Interviewer: The target is a bacterial LexA repressor DNA-binding domain-containing protein: MKAYKDQRYTRKQGQYLAFIYYYMKINKMAPSESDMAKYFEVASSTVHGMVRELKAKKLIKSEAGKARSIQLMISRDELPDLE

The starting antibody Fv, with heavy (HC) and light (LC) chains each numbered sequentially, is: VH: EVQLVESGGGLVQPGGSLRLSCAASGFTLSKYSLNWVRQAPGKGLEWVGEIRAKKFGGTTHYAESVKGRFTISRDDSKNSLYLQMNSLKTEDTAVYYCARQRRFRIQNLLIPSAFNPWGQGTTVTVSS VL: DIVMTQTPLSLSVTPGQPASISCKSSQSVTKNFDIDFLNWVLQKPGQSPQRLIYEASNRESGVPDRFSGSGSGTDFTLKISRVEAEDVGVYYCMQILSRVTFGQGTKLEIK

Predicted starting complex, target first:
Amino acid sequence: MKAYKDQRYTRKQGQYLAFIYYYMKINKMAPSESDMAKYFEVASSTVHGMVRELKAKKLIKSEAGKARSIQLMISRDELPDLE
Amino acid sequence: EVQLVESGGGLVQPGGSLRLSCAASGFTLSKYSLNWVRQAPGKGLEWVGEIRAKKFGGTTHYAESVKGRFTISRDDSKNSLYLQMNSLKTEDTAVYYCARQRRFRIQNLLIPSAFNPWGQGTTVTVSS
Amino acid sequence: DIVMTQTPLSLSVTPGQPASISCKSSQSVTKNFDIDFLNWVLQKPGQSPQRLIYEASNRESGVPDRFSGSGSGTDFTLKISRVEAEDVGVYYCMQILSRVTFGQGTKLEIK
Repeated sequence: MKAYKDQRYTRKQGQYLAFIYYYMKINKMAPSESDMAKYFEVASSTVHGMVRELKAKKLIKSEAGKARSIQLMISRDELPDLE
Repeated sequence: EVQLVESGGGLVQPGGSLRLSCAASGFTLSKYSLNWVRQAPGKGLEWVGEIRAKKFGGTTHYAESVKGRFTISRDDSKNSLYLQMNSLKTEDTAVYYCARQRRFRIQNLLIPSAFNPWGQGTTVTVSS
Repeated sequence: DIVMTQTPLSLSVTPGQPASISCKSSQSVTKNFDIDFLNWVLQKPGQSPQRLIYEASNRESGVPDRFSGSGSGTDFTLKISRVEAEDVGVYYCMQILSRVTFGQGTKLEIK
């Protein structure tokens, strides 16, 4: 039987999850959407859409209206390395 | 497909020179630091040196065993990495690999990643 | 430079039996924020090296869960819970905190 758990997220989605992990590990706080836009060199609207996708997949959660409230909902061993 | 391909290896006499190339495909070389690693016949891996991405200073660093004889350069417009080897010695005989390394900056910390991918290698033989 | 010392340098293992490889560094390869700059690399016969474990304990995509890495600071271990024929090759630890250095390698053979 082919398990598709390694397809829980796309390659790009995995990169955002990995960035959130490292940012939190180093800074002891969640990244803002601005931090992610700067790192990935994309528009803020692109980051906002990605955050919604990750929330929809229950890979992260966050508090509406609260900056830096992202929490990872998967463990480190399910994350890819940063590319 | 993300790939690194080394070329330019061959037979050369002691005291000679040789220039190795490493061609990247499937990714933009300019974002990455690049490393040369060698392996003498029947021996382990030995780091030769690195060149960092321009955004991190573009600096080069060398193992003591090759410093002053080897020069690493990059041409980001050609997506290529080079190793110029001068004053070659028999102990430089090895398979030479190039390897990609991402560095990422999170606030003020520059964090190196592991080497991925590695090229397939090119063989340099220094003998009389 | 940081010296990496592997033990043993050679293992001959019956298929299905465990294997364990030690890697010790001459100084800590762990940063204050608990990132271990220690990797394990496998070189199968006739192939180039490939990443196996990064940050001491994280398996590269496609690496079976019978491989596990552990340790921190100066002492690290790679374990294979049940060795299979495809696991033959030379295992290197390497540190990337500073100028990259490798352990001597541990050759794994099937008995």

Designer: Every structure and outcome here is predicted rather than measured.

Interviewer: The first step is HC Arg105Lys, in CDR-H3. How does it fare?

Designer: It ties with the start, which remains the running best. Arginine and lysine both only graze target Tyr39, so the substitution keeps a positive charge at a position with little apparent role in the interface.

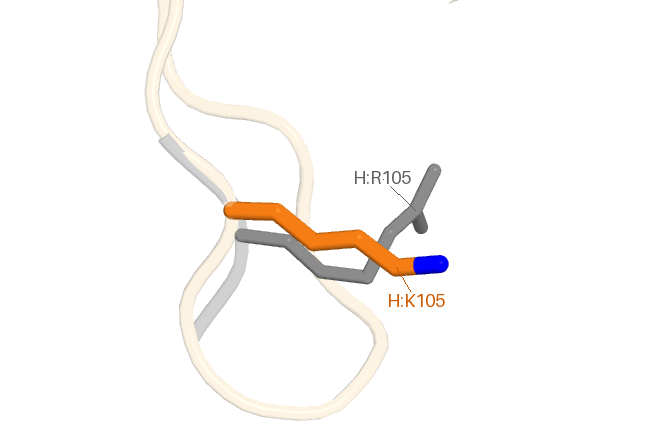
HC Arg105Lys, with the old side chain gray and the new one orange; target residues, otherwise blue, are too distant to be drawn. Only one of the repeated predictions is pictured each time, with dashes for its possible hydrogen bonds; a bond that most other predictions lack is treated as absent in the text.

Interviewer: What about HC Leu109Met and Ile111Thr in CDR-H3, with LC Ile35Ala in CDR-L1?

Designer: That variant is far inferior by the score. In the running best, LC Ile35 rests against target Tyr22, Lys25 and Ile26. HC Ile111 also meets Ile26, which HC Leu109 brushes. The variant cannot be placed reliably, so its contacts are unknown. Shrinking both isoleucines plausibly removes hydrophobic cover from the target helix, but no single substitution can be blamed.

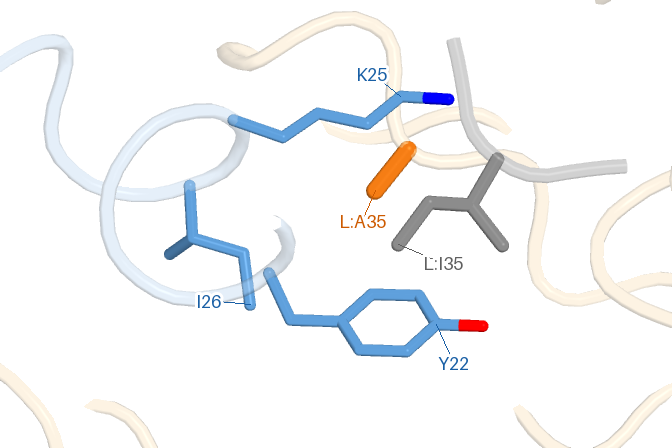
LC Ile35Ala beside target Tyr22, Lys25 and Ile26.

Interviewer: And HC Phe104Leu and Ile106Tyr in CDR-H3, with LC Asp34Trp in CDR-L1?

Designer: The calculation disfavors them. Beforehand, HC Phe104 lies against target Tyr39 and Leu82, HC Ile106 nestles among target Phe19, Tyr22, Tyr23 and Ile26, and LC Asp34 skims target Lys25. Again no dependable pose emerges. Tyrosine may be too bulky for the isoleucine's niche, though the accompanying changes could matter as much.

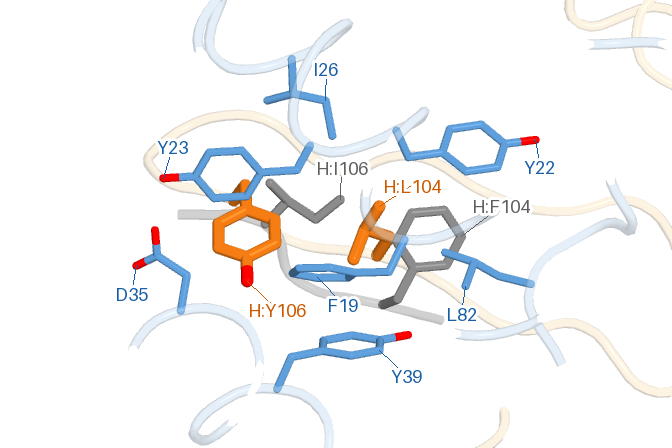
HC Ile106Tyr and Phe104Leu near target Phe19, Tyr22, Tyr23, Ile26, Tyr39 and Leu82.

Interviewer: How do HC Ile106Val and Leu109Phe do alongside LC Tyr54Phe, in the framework?

Designer: The score is about level, so the start stays. HC Val106 keeps only target Ile26 from the isoleucine's partners, and HC Phe109 finds no lasting contact. HC Gln107 loses its hydrogen bond to target Tyr23, and HC Ile111 leaves Ile26. Meanwhile, LC Phe54 meets target Pro80 as well as Asp81, which the tyrosine already touches. Gains and losses may cancel.

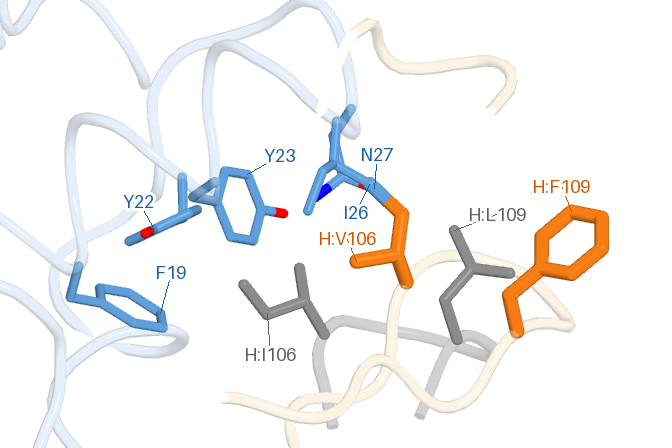
HC Ile106Val and Leu109Phe with target Phe19, Tyr22, Tyr23, Ile26 and Asn27.

Interviewer: What does LC Tyr54Phe do alone?

Designer: The modelled interface improves, and this becomes the running best. Where tyrosine presses on target Asp81, phenylalanine only brushes it and Arg76. HC Arg102 trades its hydrogen bond to the target Glu83 backbone for a salt bridge with Asp81, and LC Glu55 no longer sits near that like charge, although LC Ile35 loses target Ile26. Removing the hydroxyl may let the surrounding charges settle more comfortably. It also suggests that the HC pair in the previous step offsets a benefit.

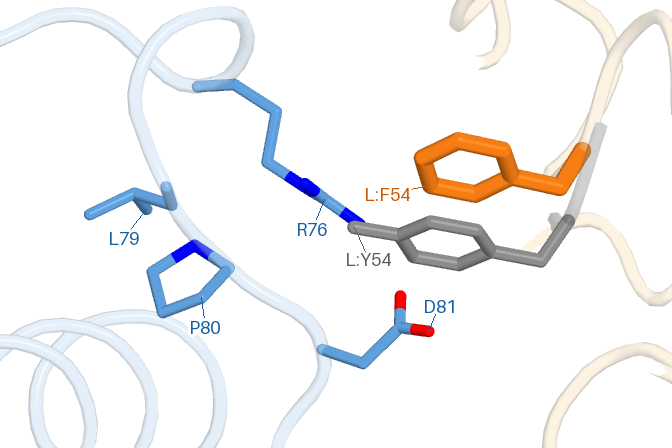
LC Tyr54Phe near target Arg76, Leu79, Pro80 and Asp81.

Interviewer: On that background, what comes of HC Gln107Ser, Leu109Val and Ser113Thr, all in CDR-H3?

Designer: The trio is superior by the score and carries forward. HC Ser107 keeps the hydrogen bond that glutamine now makes to target Asn27. HC Val109 sits firmly against target Ile26, which leucine hardly reaches, and HC Ile106 adds target Tyr39. Neither residue at HC 113 has a consistent partner. Closer hydrophobic packing is a likely reason, but the credit belongs to the group.

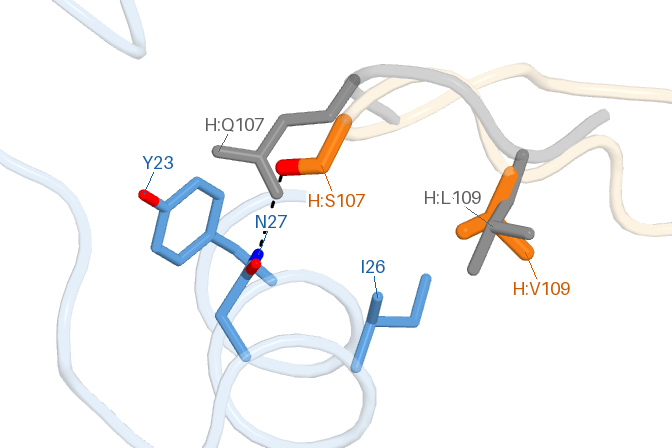
HC Gln107Ser and Leu109Val beside target Tyr23, Ile26 and Asn27.

Interviewer: What happens with LC Asn58Asp, in CDR-L2?

Designer: The score hardly moves, and the running best stands. A glancing contact with target Arg76 becomes close packing and a salt bridge. However, LC Ile35 loses target Tyr22, and LC Ser61 loses a hydrogen bond to the target Met1 backbone, perhaps offsetting the new charge pair.

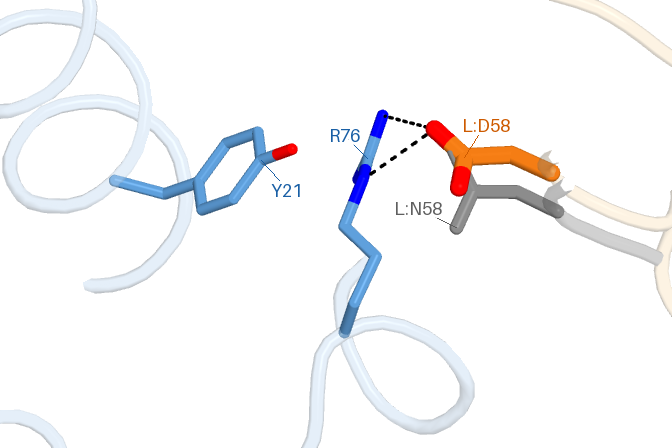
LC Asn58Asp with target Tyr21 and Arg76.

Interviewer: And HC Arg105Met?

Designer: The calculation has no clear preference, so arginine stays. Methionine grazes target Tyr39 just as arginine does, while LC Ile35 slips off target Lys25. Since lysine and uncharged methionine both tie, the charge here seems unimportant.

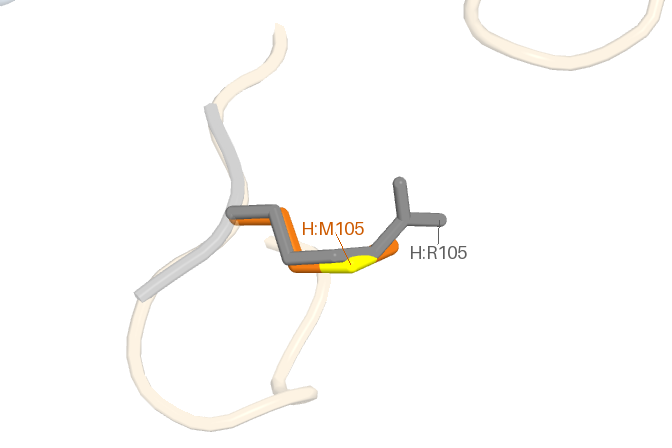
HC Arg105Met, with no target residue near enough to draw.

Interviewer: How about HC Tyr32Trp in CDR-H1, with HC Ile106Tyr and LC Asp34Pro?

Designer: The modelled interface deteriorates sharply, and the pose shifts. HC Tyr106 touches target Ile26 and hydrogen-bonds to Asn27, but lacks all the isoleucine's aromatic partners. LC Pro34 leans on target Lys25 without the aspartate's backbone hydrogen bond to it or its salt bridge with target Lys28. HC Ser107 and Val109 lose their contacts too. HC Trp32 meets target Glu83 more fully than tyrosine does, and salt bridges form elsewhere, but these apparently cannot replace the hydrophobic fit.

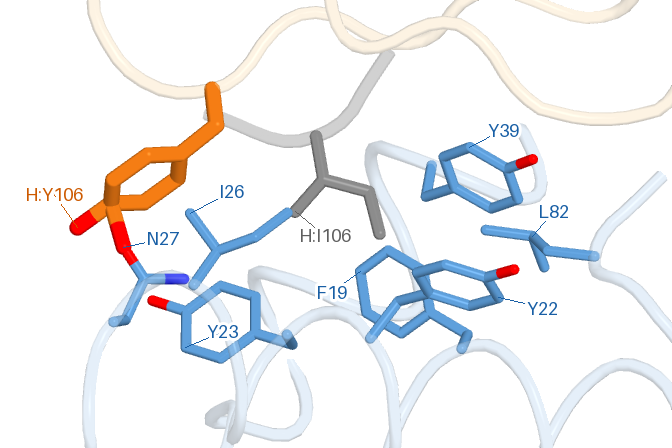
HC Ile106Tyr among target Phe19, Tyr22, Tyr23, Ile26, Asn27 and Tyr39.

Interviewer: What of HC Arg105Phe with LC Asp34Tyr and Ile35Asn?

Designer: This set is strongly disfavored by the calculation. HC Phe105 still only skims target Tyr39. LC Tyr34 lies against target Lys25 and keeps the backbone hydrogen bond, but gives up the Lys28 salt bridge. LC Asn35 just brushes target Lys25 and Ile26, whereas isoleucine rests on Tyr22 and Lys25. A polar amide probably suits that surface poorly, although this step does not isolate it.

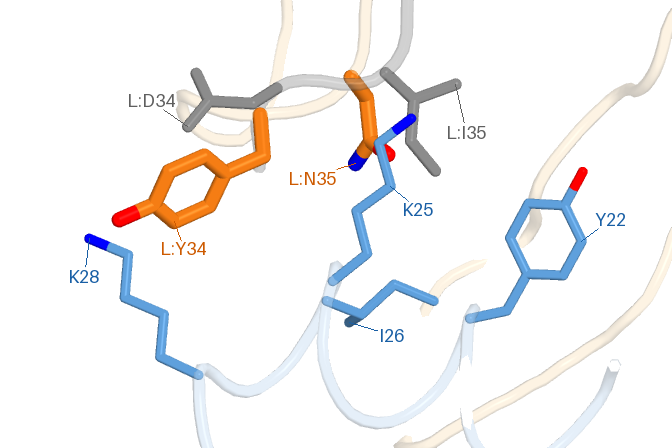
LC Asp34Tyr and Ile35Asn near target Tyr22, Lys25, Ile26 and Lys28.

Interviewer: And LC Asp34Gly by itself?

Designer: It comes out even and is not kept. The salt bridge with target Lys28 goes, but the backbone hydrogen bond to Lys25 survives, and the LC Phe33 backbone gains one to Lys28. The bridge therefore looks dispensable, so its loss alone is unlikely to explain the two preceding results.

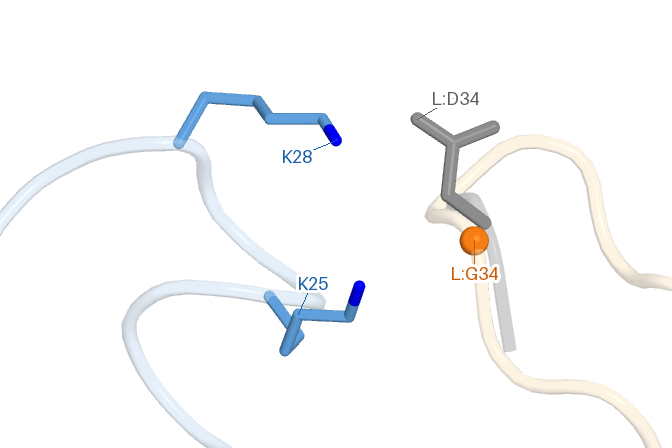
LC Asp34Gly beside target Lys25 and Lys28.

Interviewer: What does HC Arg102Ser do in CDR-H3?

Designer: It is favored by the calculation and becomes the running best. Arginine's packing and salt bridge with target Asp81 give way to a serine hydrogen bond to the target Leu82 backbone. HC Thr113 now rests on Asp81, and HC Tyr32 on target Glu83. The smaller side chain may let the target's tail settle closer, outweighing a lost contact between HC Ile111 and target Ile26 and the approach of HC Lys31 to the like-charged target Arg11.

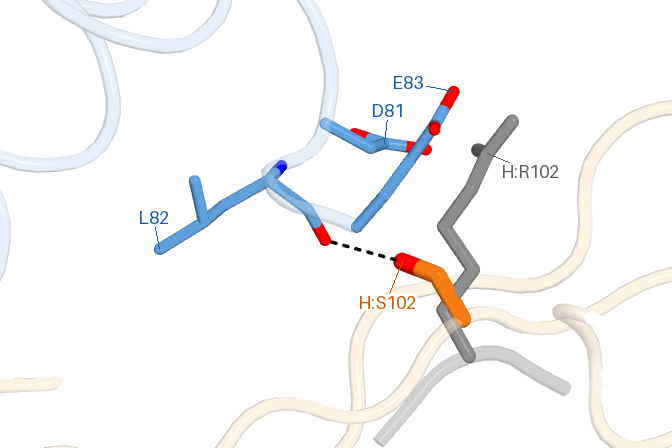
HC Arg102Ser with target Asp81, Leu82 and Glu83.

Interviewer: How does HC Ile106Val fare with LC Phe54Trp and, in CDR-L2, LC Glu55Ala?

Designer: By the score it is far inferior, and the pose moves. LC Glu55 packs against and hydrogen-bonds to target Tyr22 while forming a salt bridge with Arg76; alanine offers only a backbone hydrogen bond to Arg76. The ring at LC 54 shifts from target Arg76 to Pro80 and Asp81. HC Val106 lacks isoleucine's contact with Tyr22, and HC Ser102 loses its hydrogen bond. Since valine appears in an earlier tie, the LC changes are likelier causes, though neither is isolated.

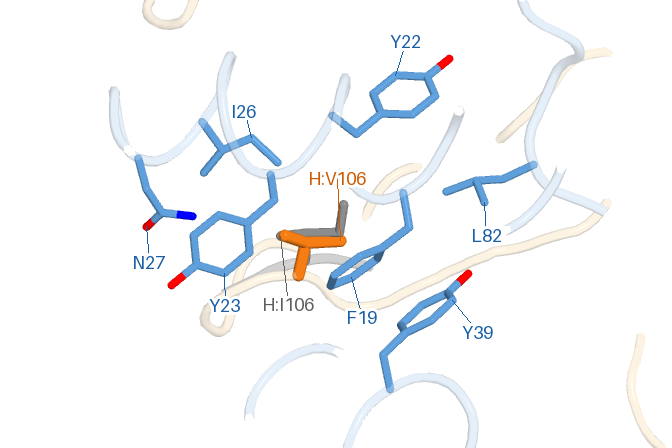
HC Ile106Val among target Phe19, Tyr22, Tyr23 and Ile26.

Interviewer: What about the reversal HC Thr113Ser?

Designer: The modelled interface holds steady, and threonine stays. Both residues sit against target Asp81, so the extra methyl group seems to add little in this background.

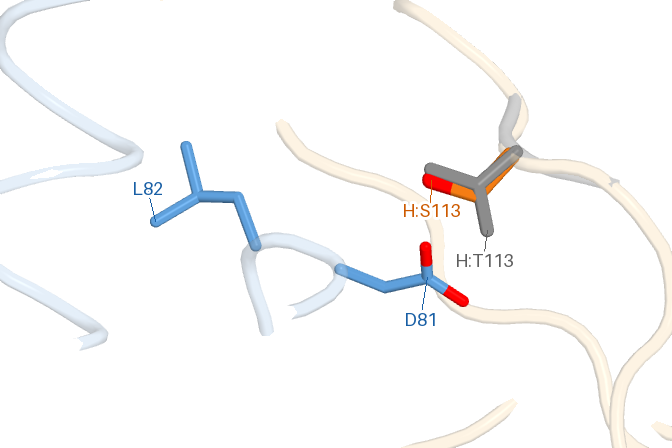
HC Thr113Ser near target Asp81 and Leu82.

Interviewer: And LC Phe33Tyr, in CDR-L1?

Designer: It is on a par with the running best, which stands. Either ring lies against target Ile26, and the hydroxyl gains no hydrogen bond to the target. HC Lys31 is no longer close to target Arg11, with no evident benefit.

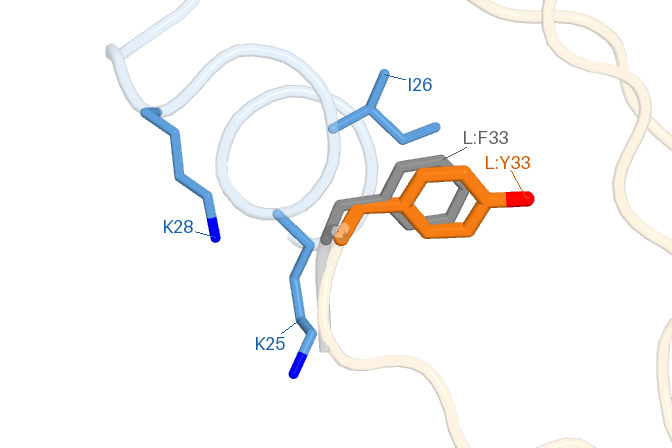
LC Phe33Tyr beside target Lys25, Ile26 and Lys28.

Interviewer: Which design is best overall?

Designer: The one carrying LC Tyr54Phe with HC Arg102Ser, Gln107Ser, Leu109Val and Ser113Thr. It is far superior to the start by the score, and its interface is confidently predicted. Its sequence is: VH: EVQLVESGGGLVQPGGSLRLSCAASGFTLSKYSLNWVRQAPGKGLEWVGEIRAKKFGGTTHYAESVKGRFTISRDDSKNSLYLQMNSLKTEDTAVYYCARQSRFRISNVLIPTAFNPWGQGTTVTVSS VL: DIVMTQTPLSLSVTPGQPASISCKSSQSVTKNFDIDFLNWVLQKPGQSPQRLIFEASNRESGVPDRFSGSGSGTDFTLKISRVEAEDVGVYYCMQILSRVTFGQGTKLEIK

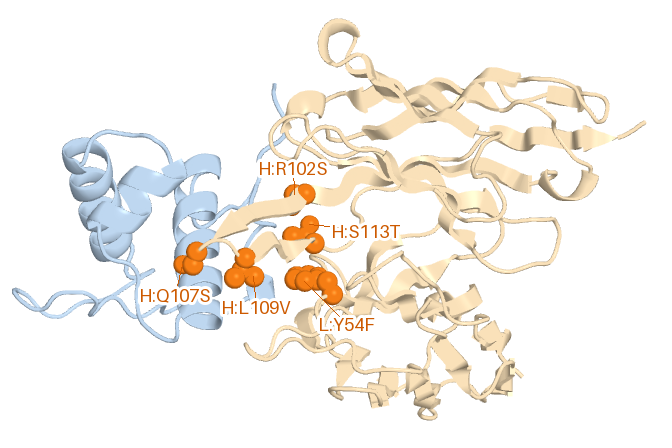
The whole final complex, with the target pale blue, the binder pale orange and side chains that differ from the start as orange spheres.

Interviewer: So what does this target want from a binder?

Designer: The predictions favor hydrophobic cover for the target helix bearing Phe19, Tyr22, Tyr23 and Ile26. That comes from branched aliphatic side chains at HC 106, HC 109 and LC 35, and aromatic rings at HC 104 and LC 33. Polar contacts border this patch: HC Ser107 reaches target Asn27, and LC Glu55 links target Tyr22 and Arg76. Toward the target's acidic tail, they favor phenylalanine at LC 54 and a small hydrogen-bonding residue at HC 102, with LC Arg51 pairing with target Asp81 and HC Tyr32 meeting Glu83.

They disfavor combinations that put tyrosine at HC 106, make LC 35 small or polar, or pair tryptophan at LC 54 with alanine at LC 55, though all that evidence comes from grouped substitutions. HC 105, HC 113, LC 34 and LC 58 tolerate some change. Adding a salt bridge is no sure route to better predicted binding, and close fit against the helix and tail appears to matter more.